# A minibinder against a CdiI immunity protein

The target is a CdiI immunity protein domain-containing protein from Alphaproteobacteria.

Target sequence: MDDLAFALTRFLSGEGTSLATANSLEVLLDAAYPEDETVQDVVVDLASYRPGGGEFLFDTPEMQRRLSRLQTYLKTKS

Starting binder: MKREEYRELRRKIREVFKAFRDPGADIEVLREKVIKALEIVGEIDEERFEEFSERLDRVEDRKDFRKLLRSIYAYYREAERR

Co-folded model of the target and the binder:
């Protein structure tokens, strides 16, 4: 029942990489770690994400790489 | 103190990036959103607010806009670390 862990896992697997999912991750991460500078960098990255990418935007593989690093960071932190 | 202003600035920057995602976004709408972020910068650092505001007035396309956004975000990151 950890919504954040579920959404993160789905994004990394490719099963949930829509803008809606990215916005949900942004909100969940911001609420859970409002003063964690490392997490907040990823929260801003999610705001720059678009499936398929674009000029000055992250595409899905790039966002997945950043979220994978974040997942590892969160496991080490806790 | 300044912690609340930095959190608000981060939130405004996120809103600008989200609007910027749309390649067809109206540059004037983007400008309005940046102005709201700069209002927060003005509460923290009036000199940087004036600098960014002058640059915003000279933005003509998305390329100029993105460069300004990068500068504002870089300022936010450095200021928060102080």
């Amino acid at each position: 029942m950890d919504d954040l862990a579920f959404a993160l896992t789905r994004f990394l697997s490719g099963e949930g990489t829509s803008l809606a999912t990215a916005n949900s991750l942004e909100v969940l991460l911001d609420a859970a770690y409002p003063e964690d500078e490392t997490v907040q960098d990823v929260v801003v990255d999610l705001a720059s994400y678009r499936p398929g990418g674009g000029e000055f935007l992250f595409d899905t593989p790039e966002m997945q790489r950043r979220l994978s690093r974040l997942q590892t960071y969160l496991k080490t932190k806790s | 103190m300044k912690r609340e202003e930095y959190r608000e600035l981060r939130r405004k920057i996120r809103e600008v990036f989200k609007a910027f995602r749309d390649p067809g976004a109206d540059i004037e709408v983007l400008r309005e959103k940046v102005i709201k972020a700069l209002e927060i910068v003005g509460e923290i650092d009036e000199e940087r607010f004036e600098e960014f505001s002058e640059r915003l007035d000279r933005v003509e396309d998305r390329k100029d806009f993105r460069k300004l956004l990068r500068s504002i975000y870089a300022y936010y990151r450095e200021a928060e670390r102080r």

Nothing here has been measured: every structure and every effect on binding is a computed prediction.

## Helices 1 and 4 on the target surface

Trial 1 applies Arg10Glu + Phe20Tyr + Arg66Leu + Arg77Phe to the starting binder, and computed binding goes down. Beforehand, binder Arg10 hydrogen-bonds to target Gln40, binder Arg77 forms a salt bridge with target Asp41, and the other edited residues rest on target Phe56. The variant cannot be placed reliably. Losing positive charge beside an acidic surface is a plausible cause, and the starting binder remains the working design.

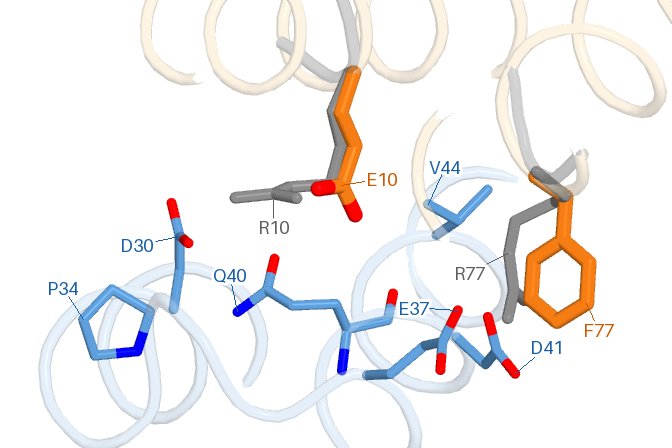
Arg10Glu and Arg77Phe, laid onto the earlier pose near target Glu37, Gln40 and Asp41, with old side chains gray, new ones orange and target residues blue. These views use one predicted model apiece and draw its polar contacts as dashes; the text goes by what most predictions agree on, which may be fewer bonds.

Trial 2, Phe20Ile + Arg66Glu, is predicted to be neutral and is not kept. The smaller isoleucine loses hold of target Phe56, while the glutamate still lies against that ring. Binder Pro23 also parts from target Arg50. These lost contacts appear dispensable in this setting.

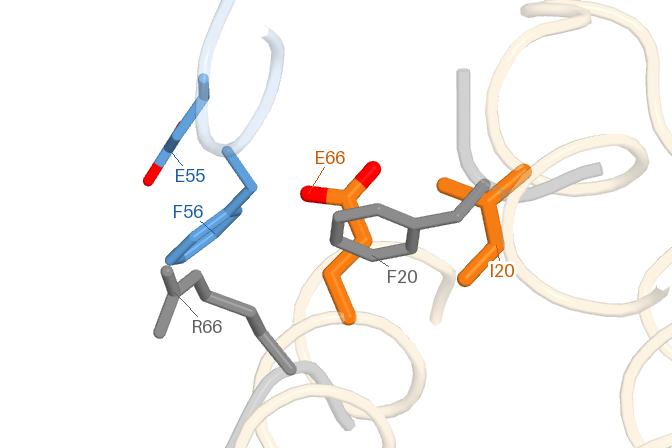
Arg66Glu and Phe20Ile beside target Glu55 and Phe56.

Lys18Val + Arg77Asn comes out behind in the prediction in trial 3. The original lysine pairs with target Glu26 and the arginine with target Asp41. Neither uncharged replacement can form a salt bridge, which may explain the result, although the variant's position on the target is uncertain.

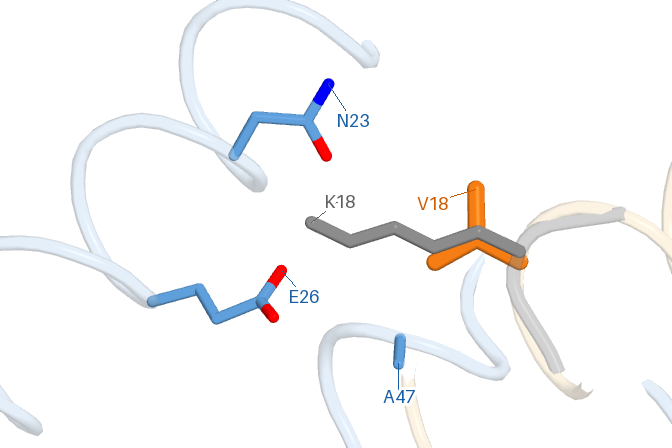
Lys18Val, laid onto the earlier pose near target Asn23, Glu26 and Ala47.

In trial 4, Arg3His + Arg10Lys + Arg21Thr + Arg66Tyr is predicted to diminish binding. Binder Arg21 has much to lose: it lies against target Leu19 and Ala47 and hydrogen-bonds to the target's Asn23 and the backbone of Leu46, Ala47 and Tyr49. Threonine is probably too short to span that network. The salt bridge from binder Arg3 to target Glu35 is also at risk, but no dependable complex emerges to show what survives.

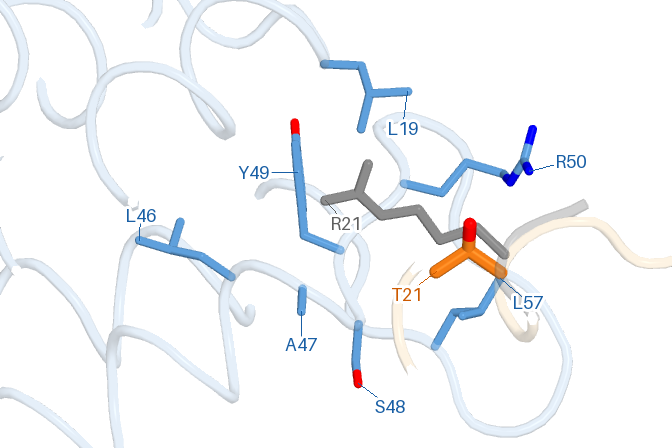
Arg21Thr among target Leu19, Leu46, Ala47, Tyr49 and Arg50.

## Around target Glu37, Asp41 and Val44

With Tyr73Arg + Glu80Arg in trial 5, computed binding goes up sharply. Binder Glu80 sits close to the like charge of target Glu37, whereas arginine there forms salt bridges with target Glu37 and Asp41. At binder position 73, the tyrosine's contact with target Val44 gives way to an arginine lying on target Phe56. Binder Phe17 also reaches that ring, and binder Arg66 pairs with target Glu55. Turning repulsion into attraction is a likely contributor, though neither edit is tested alone. Both enter the working design.

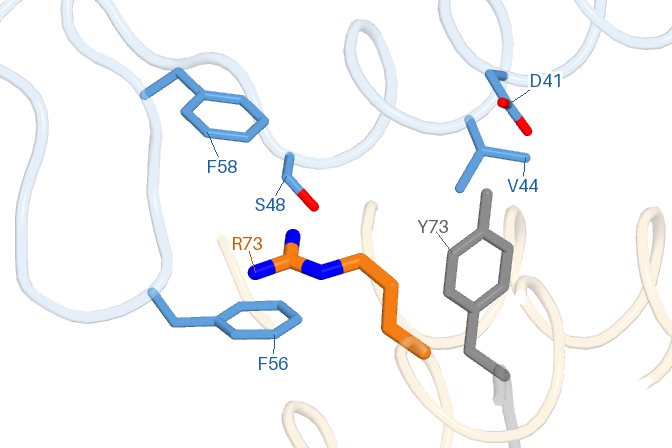
Tyr73Arg with target Asp41, Val44 and Phe56.

Trial 6, Phe17Met + Lys63Arg, is predicted to be deleterious. Methionine keeps the phenylalanine's contacts with target Val44 and Ala47 but trades target Phe56 for Ser48. Binder position 63 makes no lasting contact with either side chain, so suspicion falls on the loss of a rigid aromatic ring across this nonpolar patch.

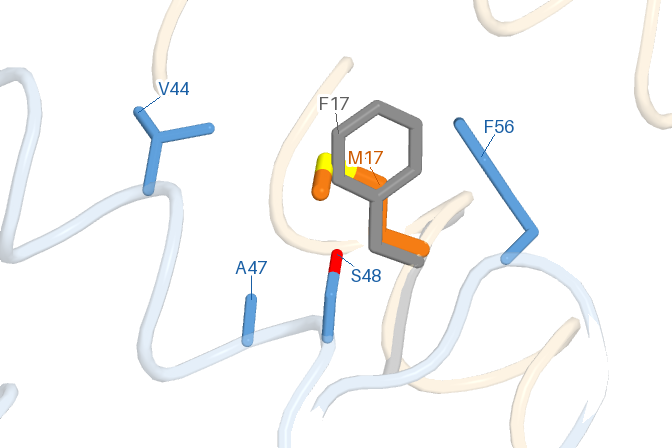
Phe17Met facing target Val44, Ala47, Ser48 and Phe56.

Arg10Ile + Ile13Leu, in trial 7, comes out behind in the prediction. In the working design, binder Arg10 pairs with target Glu37, hydrogen-bonds to target Gln40 and leans on target Val44. Isoleucine retains only the valine contact, and the leucine at binder position 13 loses a faint touch on the same valine. Nonpolar packing seems a poor substitute for the arginine's polar interactions.

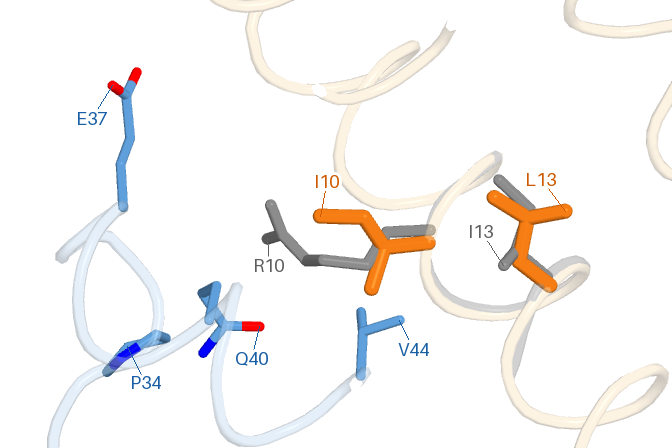
Arg10Ile and Ile13Leu near target Glu37, Gln40 and Val44.

## The binder's basic face

Trial 8 introduces Arg21Ile + Arg70Leu, and computed binding goes down steeply. An isoleucine side chain cannot donate the hydrogen bonds that binder Arg21 makes to the target backbone, and the other edit replaces an arginine resting on target Phe56. The variant has no trustworthy placement, so the cause is an inference, but the result agrees with trial 4, which also removes Arg21.

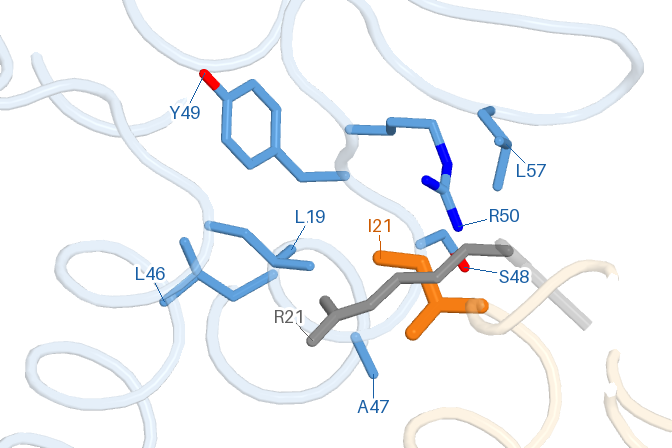
Arg21Ile among target Leu19, Leu46, Ala47 and Tyr49.

In trial 9, Arg14Thr + Arg73Ser + Arg77Leu + Arg80Glu is predicted to be strongly deleterious. Binder Arg14 ordinarily bridges target Glu26 and Asp30, and binder Arg77 bridges target Asp41 and Asp45. The edits remove these charges, shorten a side chain lying on target Phe56 and return an acid to the position facing target Glu37. The modelled arrangement is unreliable, but such a broad loss of charge complementarity could well account for the outcome.

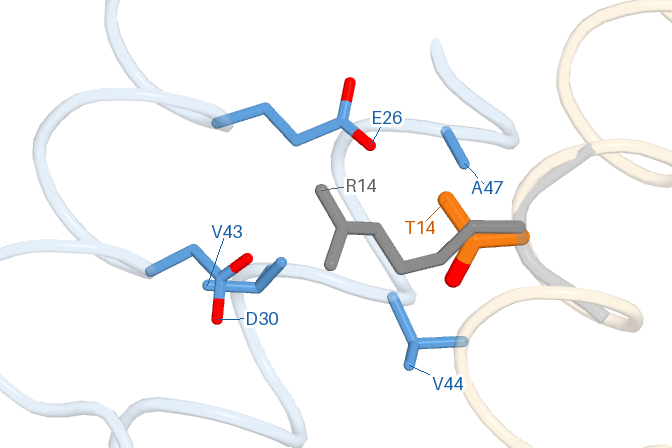
Arg14Thr, laid onto the earlier pose near target Glu26, Asp30 and Val43.

Arg7Lys + Lys18His + Arg55Gln + Arg66Gln is predicted to boost binding in trial 10. Binder Lys7 preserves the salt bridge to target Glu35. Binder His18 replaces a salt bridge to target Glu26 with a hydrogen bond and stays against target Ala47. Binder position 55 has no stable contact before or after, and binder Gln66 gives up the salt bridge to target Glu55, merely grazing that residue and its neighbour Phe56. Elsewhere, binder Phe17 and Arg77 gain packing against target Ser48 and Asp41, respectively. These mixed changes do not clearly explain the gain. All four edits are carried forward.

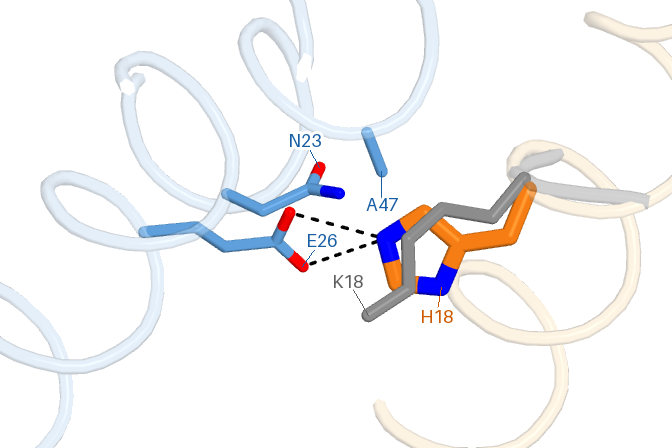
Lys18His beside target Asn23, Glu26 and Ala47.

## Target Ala47 and the Phe56 loop

Trial 11, Phe17Val + Phe20Met + Arg21Met + Lys63Ile, comes out far behind in the prediction. Binder Val17 no longer reaches target Val44 or Phe56, and binder Met20 loses the phenylalanine's contacts with target Phe56 and Leu57. Binder Met21 settles against target Arg50 and Leu57 without any of the arginine's hydrogen bonds. Binder position 63 moves from target Glu55 to Phe56, which apparently cannot offset the combined loss of aromatic packing and polar anchoring.

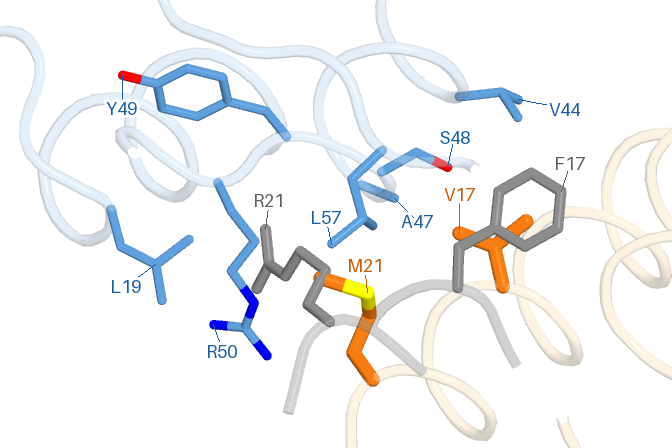
Arg21Met and Phe17Val with target Val44, Ala47, Arg50 and Leu57.

Phe17Met + Arg77Pro, in trial 12, is predicted to diminish binding greatly. This time the methionine holds target Phe56 but loses target Val44. Proline forfeits the arginine's salt bridges to target Asp41 and Asp45 and its hydrogen bond to the Asp41 backbone. Having no amide hydrogen, it may also disturb binder helix 4. Binder Arg73 picks up target Asp45, seemingly too little to compensate.

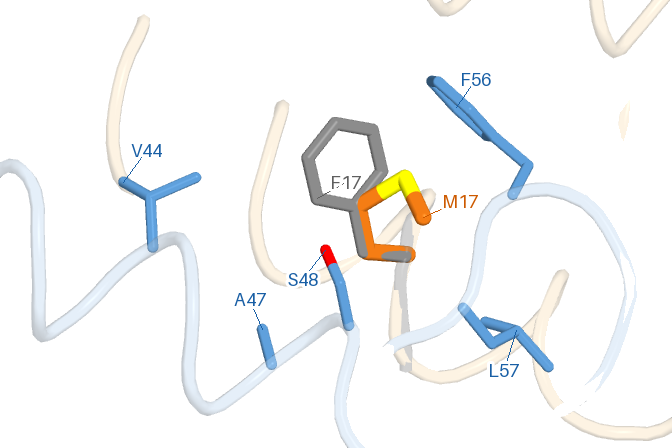
Phe17Met facing target Val44, Ala47, Ser48 and Phe56.

In trial 13, Lys63Arg + Tyr75Trp comes out ahead in the prediction. Where the lysine only rests against target Glu55, the longer arginine forms a salt bridge, and binder Gln66 settles onto target Phe56. The same arginine finds no partner in trial 6, so any benefit probably depends on its surroundings. Neither residue at binder position 75 holds a target contact, though an indirect effect is possible. Both edits join the working design.

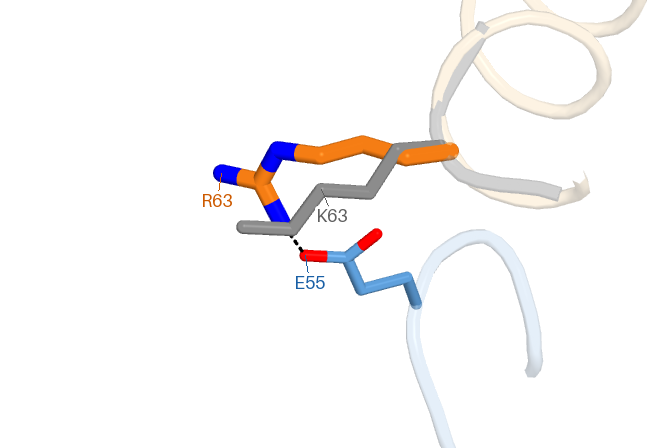
Lys63Arg next to target Glu55.

## Target Glu35 and the acids facing helix 4

Computed binding holds roughly steady with Arg3Lys + Asp64Glu in trial 14. The lysine loses the salt bridge to target Glu35, and binder position 64 has no stable contact with either acid. That bridge appears expendable, perhaps because binder Lys7 pairs with the same glutamate. The edits are not kept.

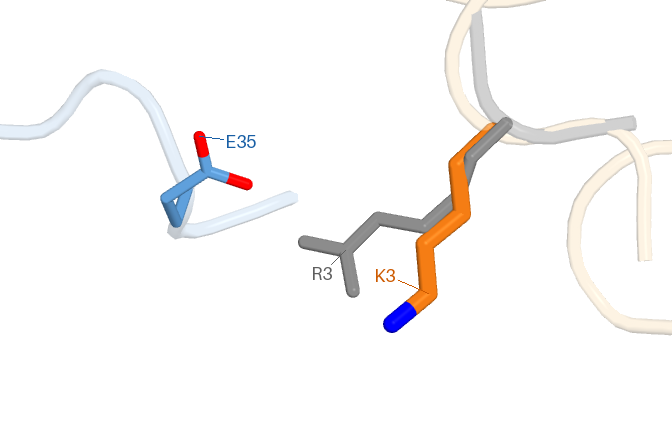
Arg3Lys near target Glu35.

Trial 15, Lys7Ser + Arg70Leu + Arg73Lys + Arg77Lys, is predicted to be highly deleterious. The serine lets go of target Glu35. Both new lysines pair with target Asp45, but binder Lys77 loses target Asp41, and binder Lys73 moves from target Phe56 to Val44. The leucine stays on target Phe56, yet binder Phe17 and Phe20 both leave that ring. Lysine keeps arginine's charge without its flat, branched guanidinium group, so shape may matter here, although the four edits cannot be separated.

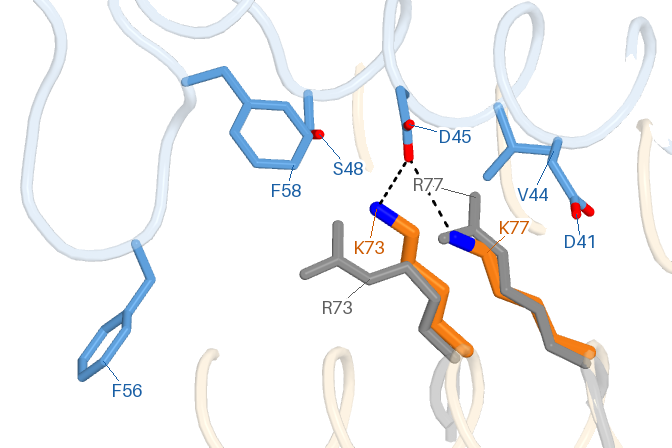
Arg77Lys and Arg73Lys with target Asp41, Val44, Asp45 and Phe56.

Arg3Lys + Glu78Ile is predicted to be neutral in trial 16. The salt bridge from binder position 3 to target Glu35 again disappears at no evident cost, and binder position 78 engages the target neither before nor after. The working design stays as it is.

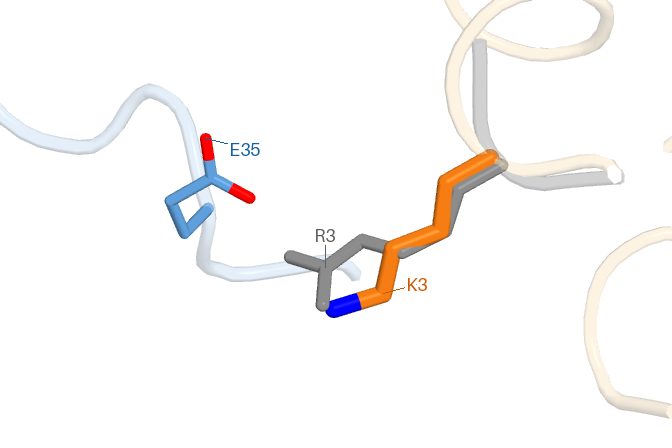
Arg3Lys and target Glu35.

With Arg3Lys + Arg77Pro in trial 17, computed binding goes down. Here the lysine keeps the bridge to target Glu35, while the proline only brushes target Asp41 and loses target Asp45. Since Arg3Lys is tolerated in trials 14 and 16, the proline is the likelier cause, through lost charge pairing, a strained helix or both.

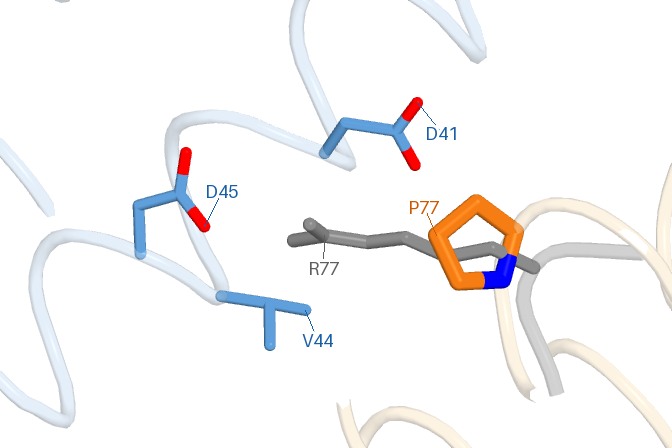
Arg77Pro opposite target Asp41, Val44 and Asp45.

Trial 18, Gln66Glu + Arg77Pro, comes out far behind in the prediction. Proline again gives up the salt bridges to the target's aspartates, and binder Glu66, though still lying against target Glu55 and Phe56, brings a like charge close to the former. Repulsion may explain why the drop exceeds that of trial 17. Glutamate at this position is tolerated in trial 2, but there it shows no such close approach to target Glu55.

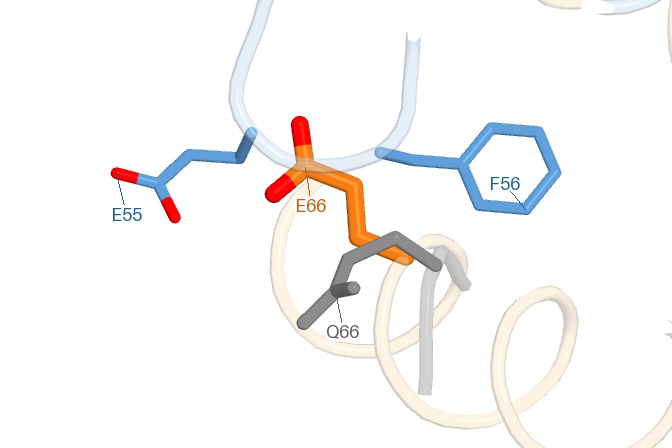
Gln66Glu beside target Glu55 and Phe56.

## The whole interface

The best design is that of trial 13, which carries Arg7Lys + Lys18His + Arg55Gln + Lys63Arg + Arg66Gln + Tyr73Arg + Tyr75Trp + Glu80Arg. It comes out far ahead of the starting binder in the prediction, and its interface is modelled with confidence.

Final sequence: MKREEYKELRRKIREVFHAFRDPGADIEVLREKVIKALEIVGEIDEERFEEFSEQLDRVEDRRDFQKLLRSIRAWYREARRR

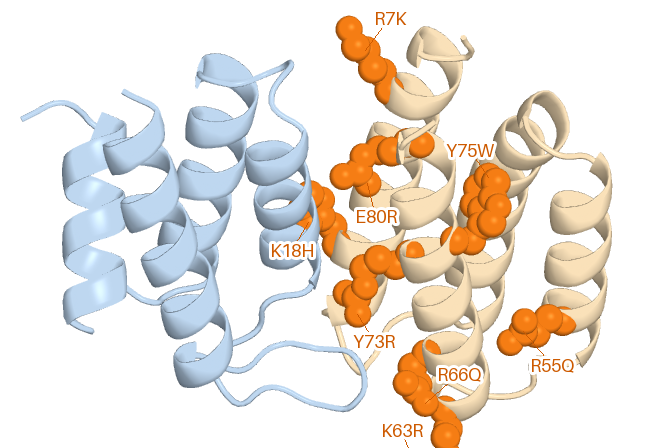
The final complex, with the target pale blue, the binder pale orange and the side chains that differ from the start as orange spheres.

The predictions favor a binder that meets this target's acids with well-placed arginines. On helix 1, binder Arg10 serves target Glu37 and Gln40, and binder Arg14 serves target Glu26 and Asp30. On helix 4, binder Arg77 and Arg80 cover target Glu37, Asp41 and Asp45, while binder Arg63 reaches target Glu55. Arginine is also favored at binder position 21, apparently for its hydrogen bonds to the target backbone.

Between these polar anchors, the favored design lays binder Phe17 across target Val44, Ala47 and Phe56, and surrounds that last ring with binder Phe20, Gln66, Leu69, Arg70 and Arg73. There is more latitude at binder positions 3 and 7, which accept lysine, and at 18, which accepts a hydrogen-bonding histidine.

Because every trial combines edits, the preferences at single positions remain inferences. On that footing, the predictions argue against acids close to target Glu37 or Glu55, smaller or more flexible replacements for binder Phe17, proline at binder position 77, and exchanging the central arginines for uncharged residues or even lysine.